# A helical minibinder on a molybdopterin-binding domain

The binder covers a surface where short, partly hydrophobic helices lie beside a loop carrying prolines and acidic side chains. This surface belongs to our target, a bacterial oxidoreductase molybdopterin-binding domain-containing protein.

Target sequence: MQQRLEIAGRVVQPRTFDFAALTQLSGQVEDIGHLVPGRQGGGVRLITLLAAVQPEPDAAYLTVESADGSFSASVPLAAVVPSGVVLYRLGADPLPTQLGGPFRFLITDAQTCATGGVDLCANVKFVGRLLVSDAPGRDTRPLRP

Starting binder, 83 residues: GEEEEEEMMKMIMKILRIIIKILRIIIRILRELIRKNNSEELADIYQYLLLIYWKLRHALRRVEDEYRRRQRQRQRQEQGENQ

Predicted complex (target, then binder):
């Protein structure tokens, strides 16, 4: 199994991150349980990941895709960036499959979910790809209202 | 009344567009500075400004959408069934 996270689209420098590359980023969230009680694992803030790939000025949406391409959620960047986190580890080890690994996207602030029009607690397990775009991307979720 | 609110919305949109334009310039400059000599302080500032930039663009879109909604409603009322 390849454990790589791809970030692409409306960005200057698209990248693929493995575990080692993710650990080198600032913006680490050592224990997600401090932000979301009951959740396990560690990760990196979405804003840190996005800054690393240098989004284009017209970037407005983020599409979070599962590794097998079967699921995607497209959300406004403004709604998810303040509290978005990508979990990728449990302690010093990669995030296990039973916790949604190798990569799991979540939003830590319930108020952001409510105000941003994003389905509450949008959680995407088994993430493989983050796509940045200027318009809504592919969304396989049911109609939101 | 409603005309005064819509004029305020137009003023807010104009101000936001100016601020967003200035932020785009600042963000571009920061990207170049980070490319030449990256530091944690510059990276933190860049991330913070990106967050503000996206929040302001979202706010502008909300005001623009509401303004357009009110214009459509006024046009319908003016073209209504009154004869």
């Amino acid at each position: 199994m390849q454990q790589r996270l791809e970030i692409a689209g409306r960005v200057v420098q698209p990248r693929t991150f493995d575990f080692a590359a993710l650990t080198q980023l600032s913006g680490q969230v050592e224990d997600i349980g401090h932000l979301v009680p009951g959740r396990q694992g560690g990760g990196v803030r979405l804003i840190t990941l996005l800054a690393a790939v240098q989004p284009e000025p017209d970037a407005a949406y983020l599409t979070v895709e599962s590794a097998d391409g079967s699921f995607s959620a497209s959300v406004p960047l403004a709604a998810v960036v303040p509290s978005g986190v990508v979990l990728y580890r449990l302690g010093a080890d990669p995030l296990p499959t039973q916790l949604g690994g190798p990569f799991r996207f979540l939003i830590t602030d319930a108020q952001t979910c409510a105000t941003g029009g994003v389905d509450l607690c949008a959680n995407v397990k088994f993430v493989g790809r983050l796509l940045v775009s200027d318009a809504p991307g592919r969304d396989t979720r049911p109609l939101r209202p | 009344g409603e005309e005064e609110e819509e004029e305020m919305m137009k003023m807010i949109m104009k101000i936001l567009r100016i601020i967003i334009k200035i932020l785009r310039i600042i963000i571009r400059i920061l990207r170049e500075l980070i490319r030449k000599n990256n530091s944690e302080e510059l990276a933190d500032i860049y991330q913070y400004l990106l967050l503000i930039y996206w929040k302001l663009r979202h706010a502008l879109r909300r005001v623009e959408d509401e303004y357009r909604r009110r214009q459509r409603q006024r046009q319908r009322q003016e073209q209504g069934e009154n004869q």

Every structure and binding effect here is computed, not measured. The starting design is our first running best.

## The binder's second helix and the target's helices

Q: How does a variant changing glutamine 47 to asparagine, tryptophan 54 to leucine and arginine 57 to phenylalanine bind compared with the running best?

A: More weakly, by prediction, and it cannot be placed reliably. The binder's Trp54 lay against target residues including Ile47, Leu77 and Val81, while its Arg57 hydrogen-bonded to the target's loop backbone. Leucine fills less space, and phenylalanine cannot make those bonds.

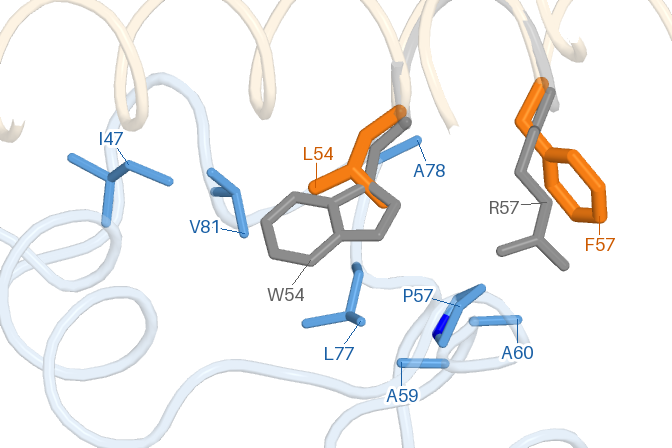
Tryptophan 54 to leucine and arginine 57 to phenylalanine, overlaid on the earlier pose near target Ile47, Pro57 and Leu77, with old side chains gray, new ones orange and target residues blue. These views use one predicted model apiece and draw its polar contacts as dashes; the text follows the consensus of the predictions, so the two can differ.

Q: Should we carry forward arginine 24 to lysine, glutamine 47 to glutamate and arginine 62 to isoleucine?

A: No; together they seem to undermine predicted binding, leaving the pose uncertain. The binder's Gln47 hydrogen-bonded to target Thr48, while the two arginines made little or no contact. The contacts do not single out a cause.

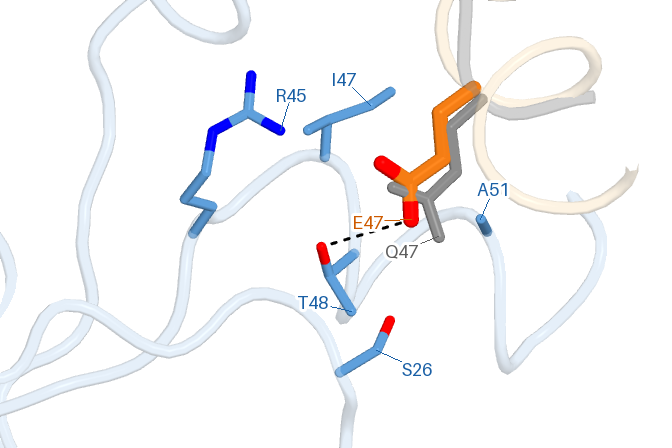
Glutamine 47 to glutamate, near target Arg45, Thr48 and Ala51.

Q: Is glutamine 47 to glutamate with tryptophan 54 to tyrosine an upgrade?

A: Yes, a large predicted upgrade, and our new running best. The binder's Glu47 keeps the bond to target Thr48. Its Tyr54 gives up a backbone bond and some packing but stays against target Leu77, Ala78 and Val81. The smaller ring may let the helix settle, since binder Tyr46 and Leu50 gain contacts, though neither change is isolated.

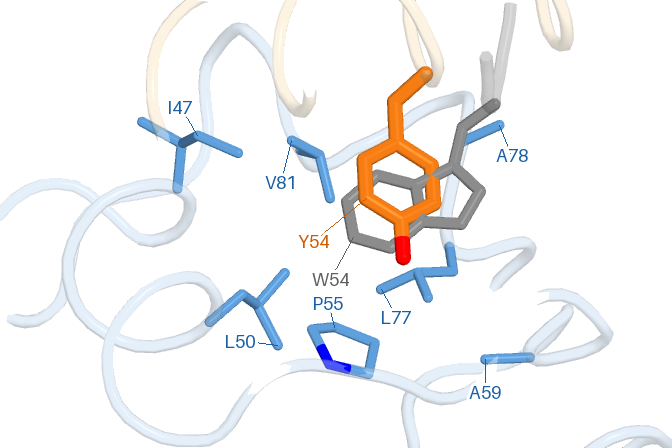
Tryptophan 54 to tyrosine, near target Leu77, Ala78 and Val81.

Q: Where do arginine 31 to phenylalanine, leucine 51 to methionine and tyrosine 54 to valine leave us?

A: Far behind the running best in predicted binding, without a dependable pose. Valine probably cannot span the patch the binder's Tyr54 covered, and phenylalanine cannot reproduce Arg31's bond to the backbone of target Pro55.

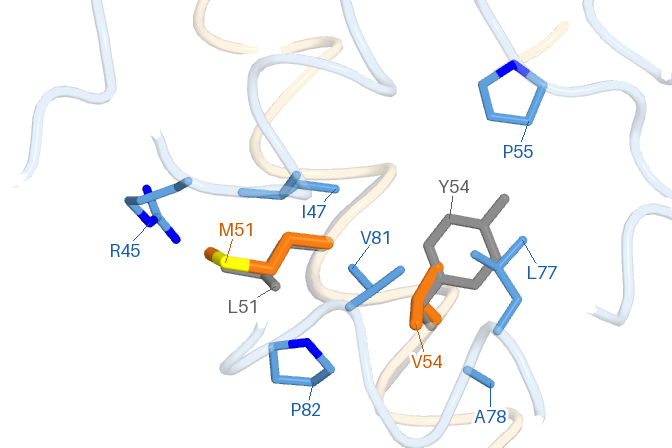
Tyrosine 54 to valine and leucine 51 to methionine, overlaid on the earlier pose near target Ile47, Val81 and Pro82.

## The rim of the interface

Q: Would arginine 24 to lysine and asparagine 38 to glycine compromise the binder's hold?

A: Unlikely; the predicted hold stays about the same, so we keep the running best. The binder's Lys24 rests on target Pro57, which arginine only grazed. Its loop position 38 makes no lasting contact either way.

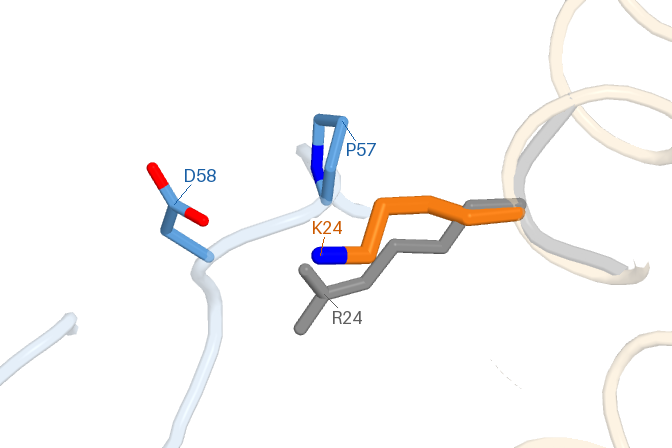
Arginine 24 to lysine, beside target Pro57 and Asp58.

Q: Does a variant with arginine 31 to methionine, leucine 51 to phenylalanine and tyrosine 53 to tryptophan gain binding?

A: No, it loses a great deal of predicted binding. Binder positions 31 and 53 both give up bonds to the target's loop backbone, and Trp53 hardly reaches target Pro57. The binder's Phe51 still meets target Ile47 and Pro82, though the bulkier rings may fit poorly.

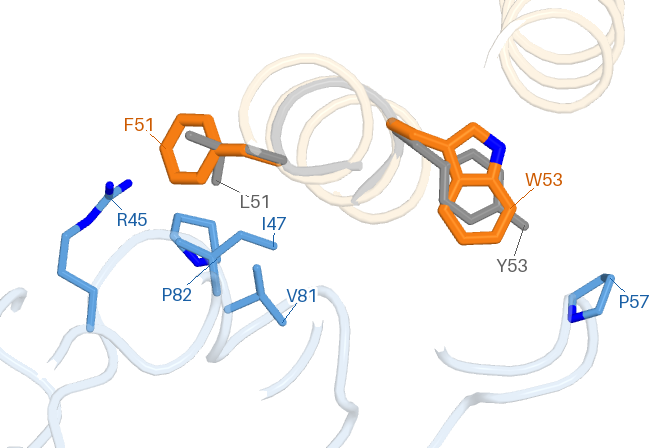
Leucine 51 to phenylalanine and tyrosine 53 to tryptophan, near target Ile47, Pro57 and Pro82.

Q: How does binding compare after arginine 31 to tyrosine, leucine 51 to glutamate and arginine 61 to methionine?

A: It is predicted to be much weaker, despite new contacts. The binder's Tyr31 bonds to target Gln54 instead of Pro55, and its Met61 adds target Ala79. Its Glu51 forms a salt bridge with target Arg45 but leaves Pro82. Putting a charge beside hydrophobic Ile47 on the target may cost more than the bridge repays.

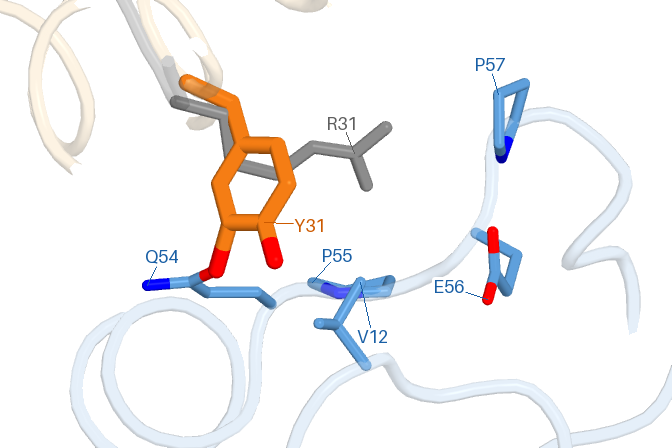
Arginine 31 to tyrosine, near target Val12, Gln54 and Pro55.

## Along the binder's second helix

Q: Do leucine 50 to alanine and tyrosine 53 to lysine belong in the next round?

A: No; they seem to undermine predicted binding severely, and no trustworthy pose emerges. The binder's Leu50 touched target Ile47, Ala51 and Pro55, so alanine probably leaves a gap. Lysine also removes the hydroxyl suited to bonding with target Pro57's backbone.

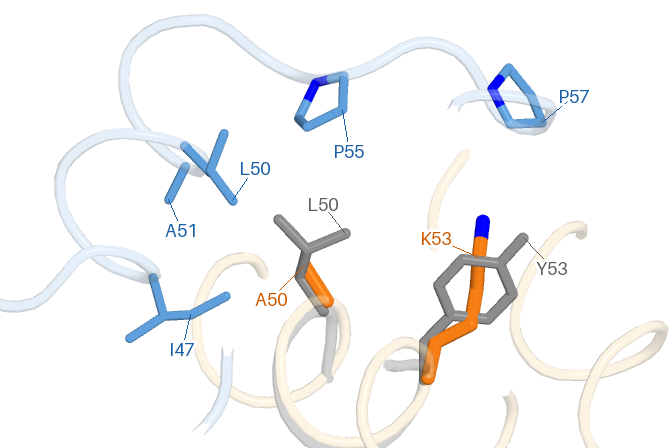
Leucine 50 to alanine and tyrosine 53 to lysine, overlaid on the earlier pose near target Ile47, Pro55 and Pro57.

Q: Is lysine 55 to leucine with arginine 61 to lysine an upgrade?

A: More of a predicted sidegrade, so we leave it. The binder's Leu55 lies against target Pro82 as lysine did, suggesting that carbon atoms supply this contact. Its Lys61 loses target Pro76 at no evident cost.

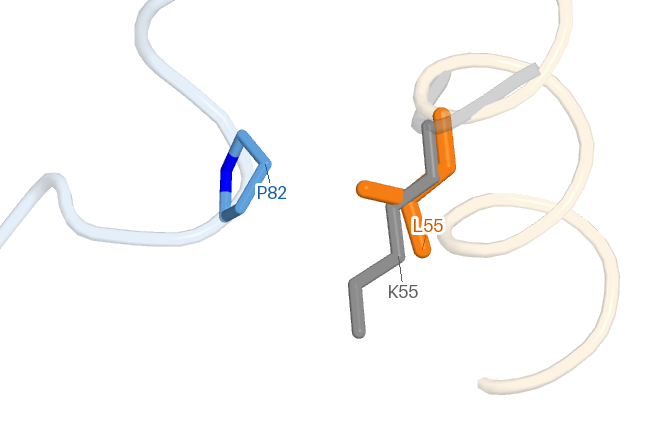
Lysine 55 to leucine, beside target Pro82.

Q: Where does a variant with glutamate 47 to tyrosine, leucine 50 to threonine and lysine 55 to alanine stand?

A: Far behind the running best by prediction, with its placement unresolved. The binder's Glu47 bonded to target Thr48, where a ring may fit badly. Threonine and alanine offer less hydrophobic surface toward target Ile47 and Pro82.

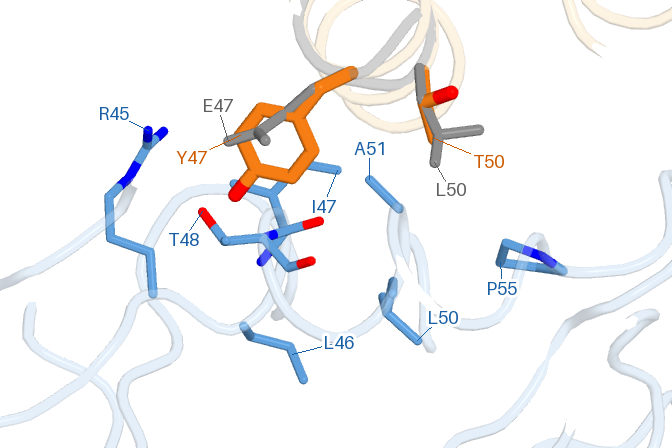
Glutamate 47 to tyrosine and leucine 50 to threonine, overlaid on the earlier pose near target Ile47, Thr48 and Ala51.

## The target's loop and its neighbours

Q: Would arginine 24 to lysine, arginine 31 to methionine and tyrosine 48 to alanine compromise the hold?

A: Unlikely; the predicted hold tightens, making this the running best. The binder's Met31 loses arginine's backbone bond but touches target Gln54 and Pro57. Its Lys24 pairs with target Asp58, and its unchanged Arg28 now pairs with both Glu56 and Asp58. Binder position 48 has no stable contact before or after. Lys24 and Met31 each appeared earlier without a gain, so the combination may matter.

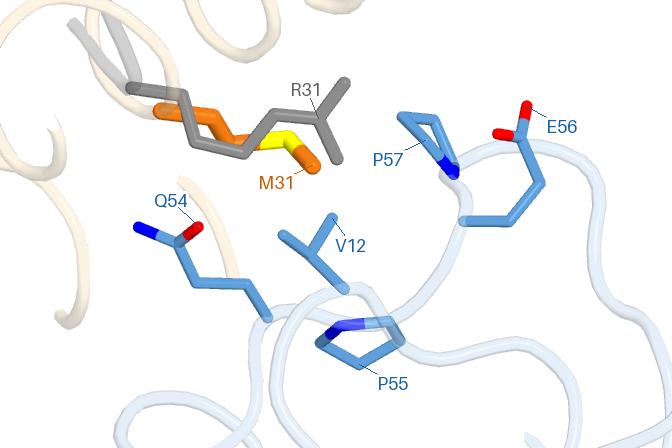
Arginine 31 to methionine, near target Gln54, Pro55 and Pro57.

Q: Do tyrosine 53 to proline, lysine 55 to valine and arginine 57 to histidine gain binding?

A: No, predicted binding falls sharply and the pose becomes unreliable. Proline tends to break a helix, and shorter histidine may miss the bonds that the binder's Arg57 made to the backbone of target Pro57 and Ala59.

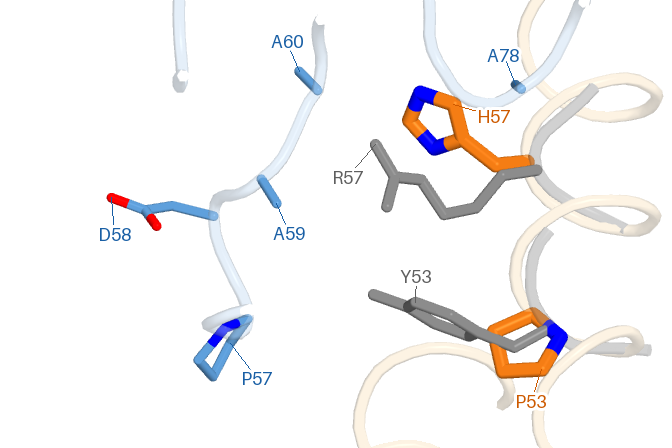
Arginine 57 to histidine and tyrosine 53 to proline, near target Pro57, Asp58 and Ala59.

Q: How does the variant with methionine 31 to alanine and leucine 50 to alanine bind?

A: Much more weakly, the prediction says, with no clear seat on the target. Both changes strip hydrophobic surface from the binder: Met31 covered target Gln54 and Pro57, and Leu50 covered target Ile47.

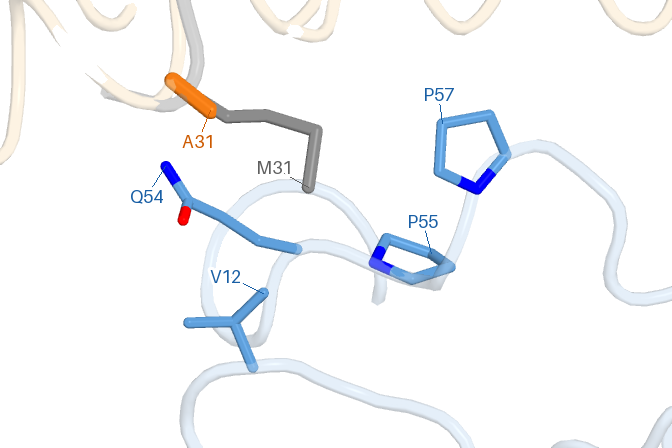
Methionine 31 to alanine, overlaid on the earlier pose near target Gln54 and Pro57.

Q: Should tyrosine 46 to valine, leucine 50 to glutamine and tyrosine 54 to tryptophan go forward?

A: No; the predicted loss is large, and the pose is doubtful. Valine shortens the binder's reach toward target Ala51 and Gln54, while glutamine offers an amide to target Ile47. Tryptophan was compatible with a pose in the starting design, so it may not be the main cause.

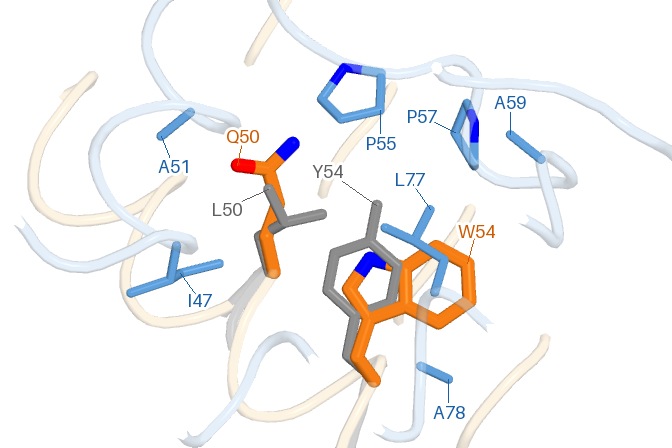
Tyrosine 54 to tryptophan and leucine 50 to glutamine, overlaid on the earlier pose near target Ile47, Pro55 and Leu77.

Q: Is the set of arginine 28 to glutamate, arginine 35 to glutamine and glutamate 47 to valine an upgrade?

A: No, a predicted downgrade. The binder's Glu28 loses both salt bridges and probably repels target Glu56 and Asp58. Its Val47 cannot bond to target Thr48, while position 35 stays marginal.

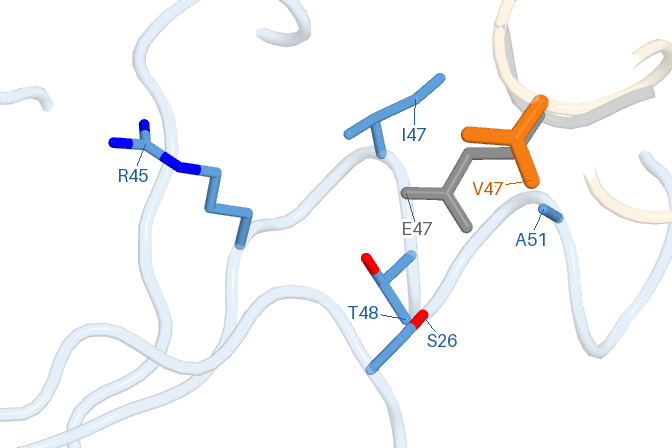
Glutamate 47 to valine, near target Ile47, Thr48 and Ala51.

Q: Where do lysine 24 to methionine and arginine 28 to phenylalanine put us?

A: Behind the running best in predicted binding. The salt bridges to target Glu56 and Asp58 vanish, and binder Met31 and Tyr53 also lose target Pro57. The charges may hold this whole edge in place.

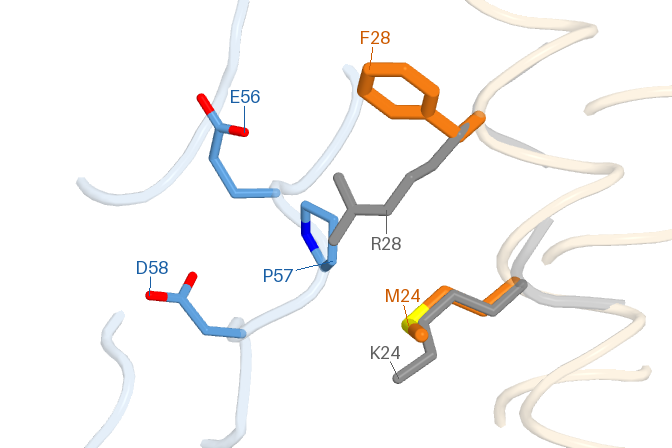
Arginine 28 to phenylalanine and lysine 24 to methionine, beside target Glu56, Pro57 and Asp58.

Q: Would tyrosine 53 to phenylalanine and histidine 58 to leucine compromise the hold?

A: Unlikely; the predicted hold is about the same, and the running best stays. The binder's Phe53 still rests on target Pro57, and its Leu58 keeps target Ala78 but loses Ala79. Tyrosine's hydrogen bond seems dispensable, though a new one from binder Arg62 to target Thr112 may compensate.

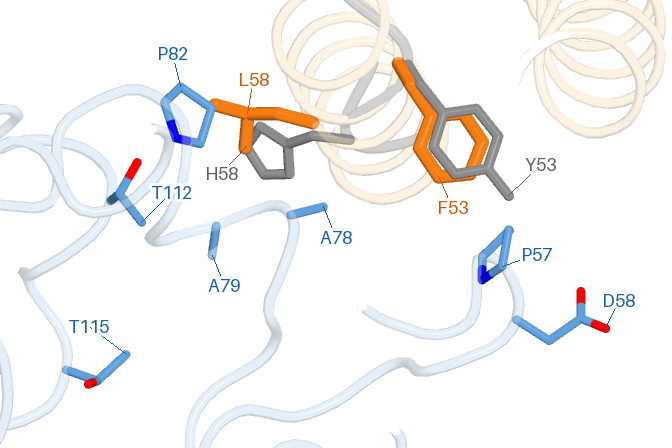
Histidine 58 to leucine and tyrosine 53 to phenylalanine, near target Pro57, Ala78 and Ala79.

## The whole interface

The overall best carries arginine 24 to lysine, arginine 31 to methionine, glutamine 47 to glutamate, tyrosine 48 to alanine and tryptophan 54 to tyrosine. It is predicted to bind far better than the start, with a confidently modelled interface.

Final binder: GEEEEEEMMKMIMKILRIIIKILKIIIRILMELIRKNNSEELADIYEALLLIYYKLRHALRRVEDEYRRRQRQRQRQEQGENQ

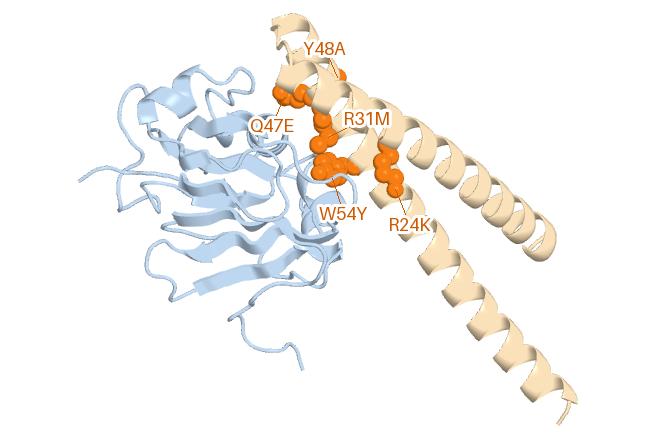
The final complex, with the target pale blue, the binder pale orange and side chains that differ from the start as orange spheres.

Because changes always came in groups, preferences at single positions are inferences. Against the target's Ile47, Leu77, Ala78, Val81 and Pro82, the predictions favor Leu50, Leu51 and Tyr54 on the binder. Beside these, they favor binder Glu47 bonding to target Thr48, and Tyr46 covering target Ala51 and Gln54.

Along the target's loop, they favor positive charges at binder positions 24 and 28 facing Glu56 and Asp58, Met31 and a tyrosine or phenylalanine at 53 against Pro57, and Arg57 reaching the backbone. Binder positions 55, 58 and 61 tolerate some substitution. The predictions disfavor small or polar replacements for the binder's central leucines, small aliphatic side chains at 54, proline within its second helix, and loss of positive charge opposite the acidic loop.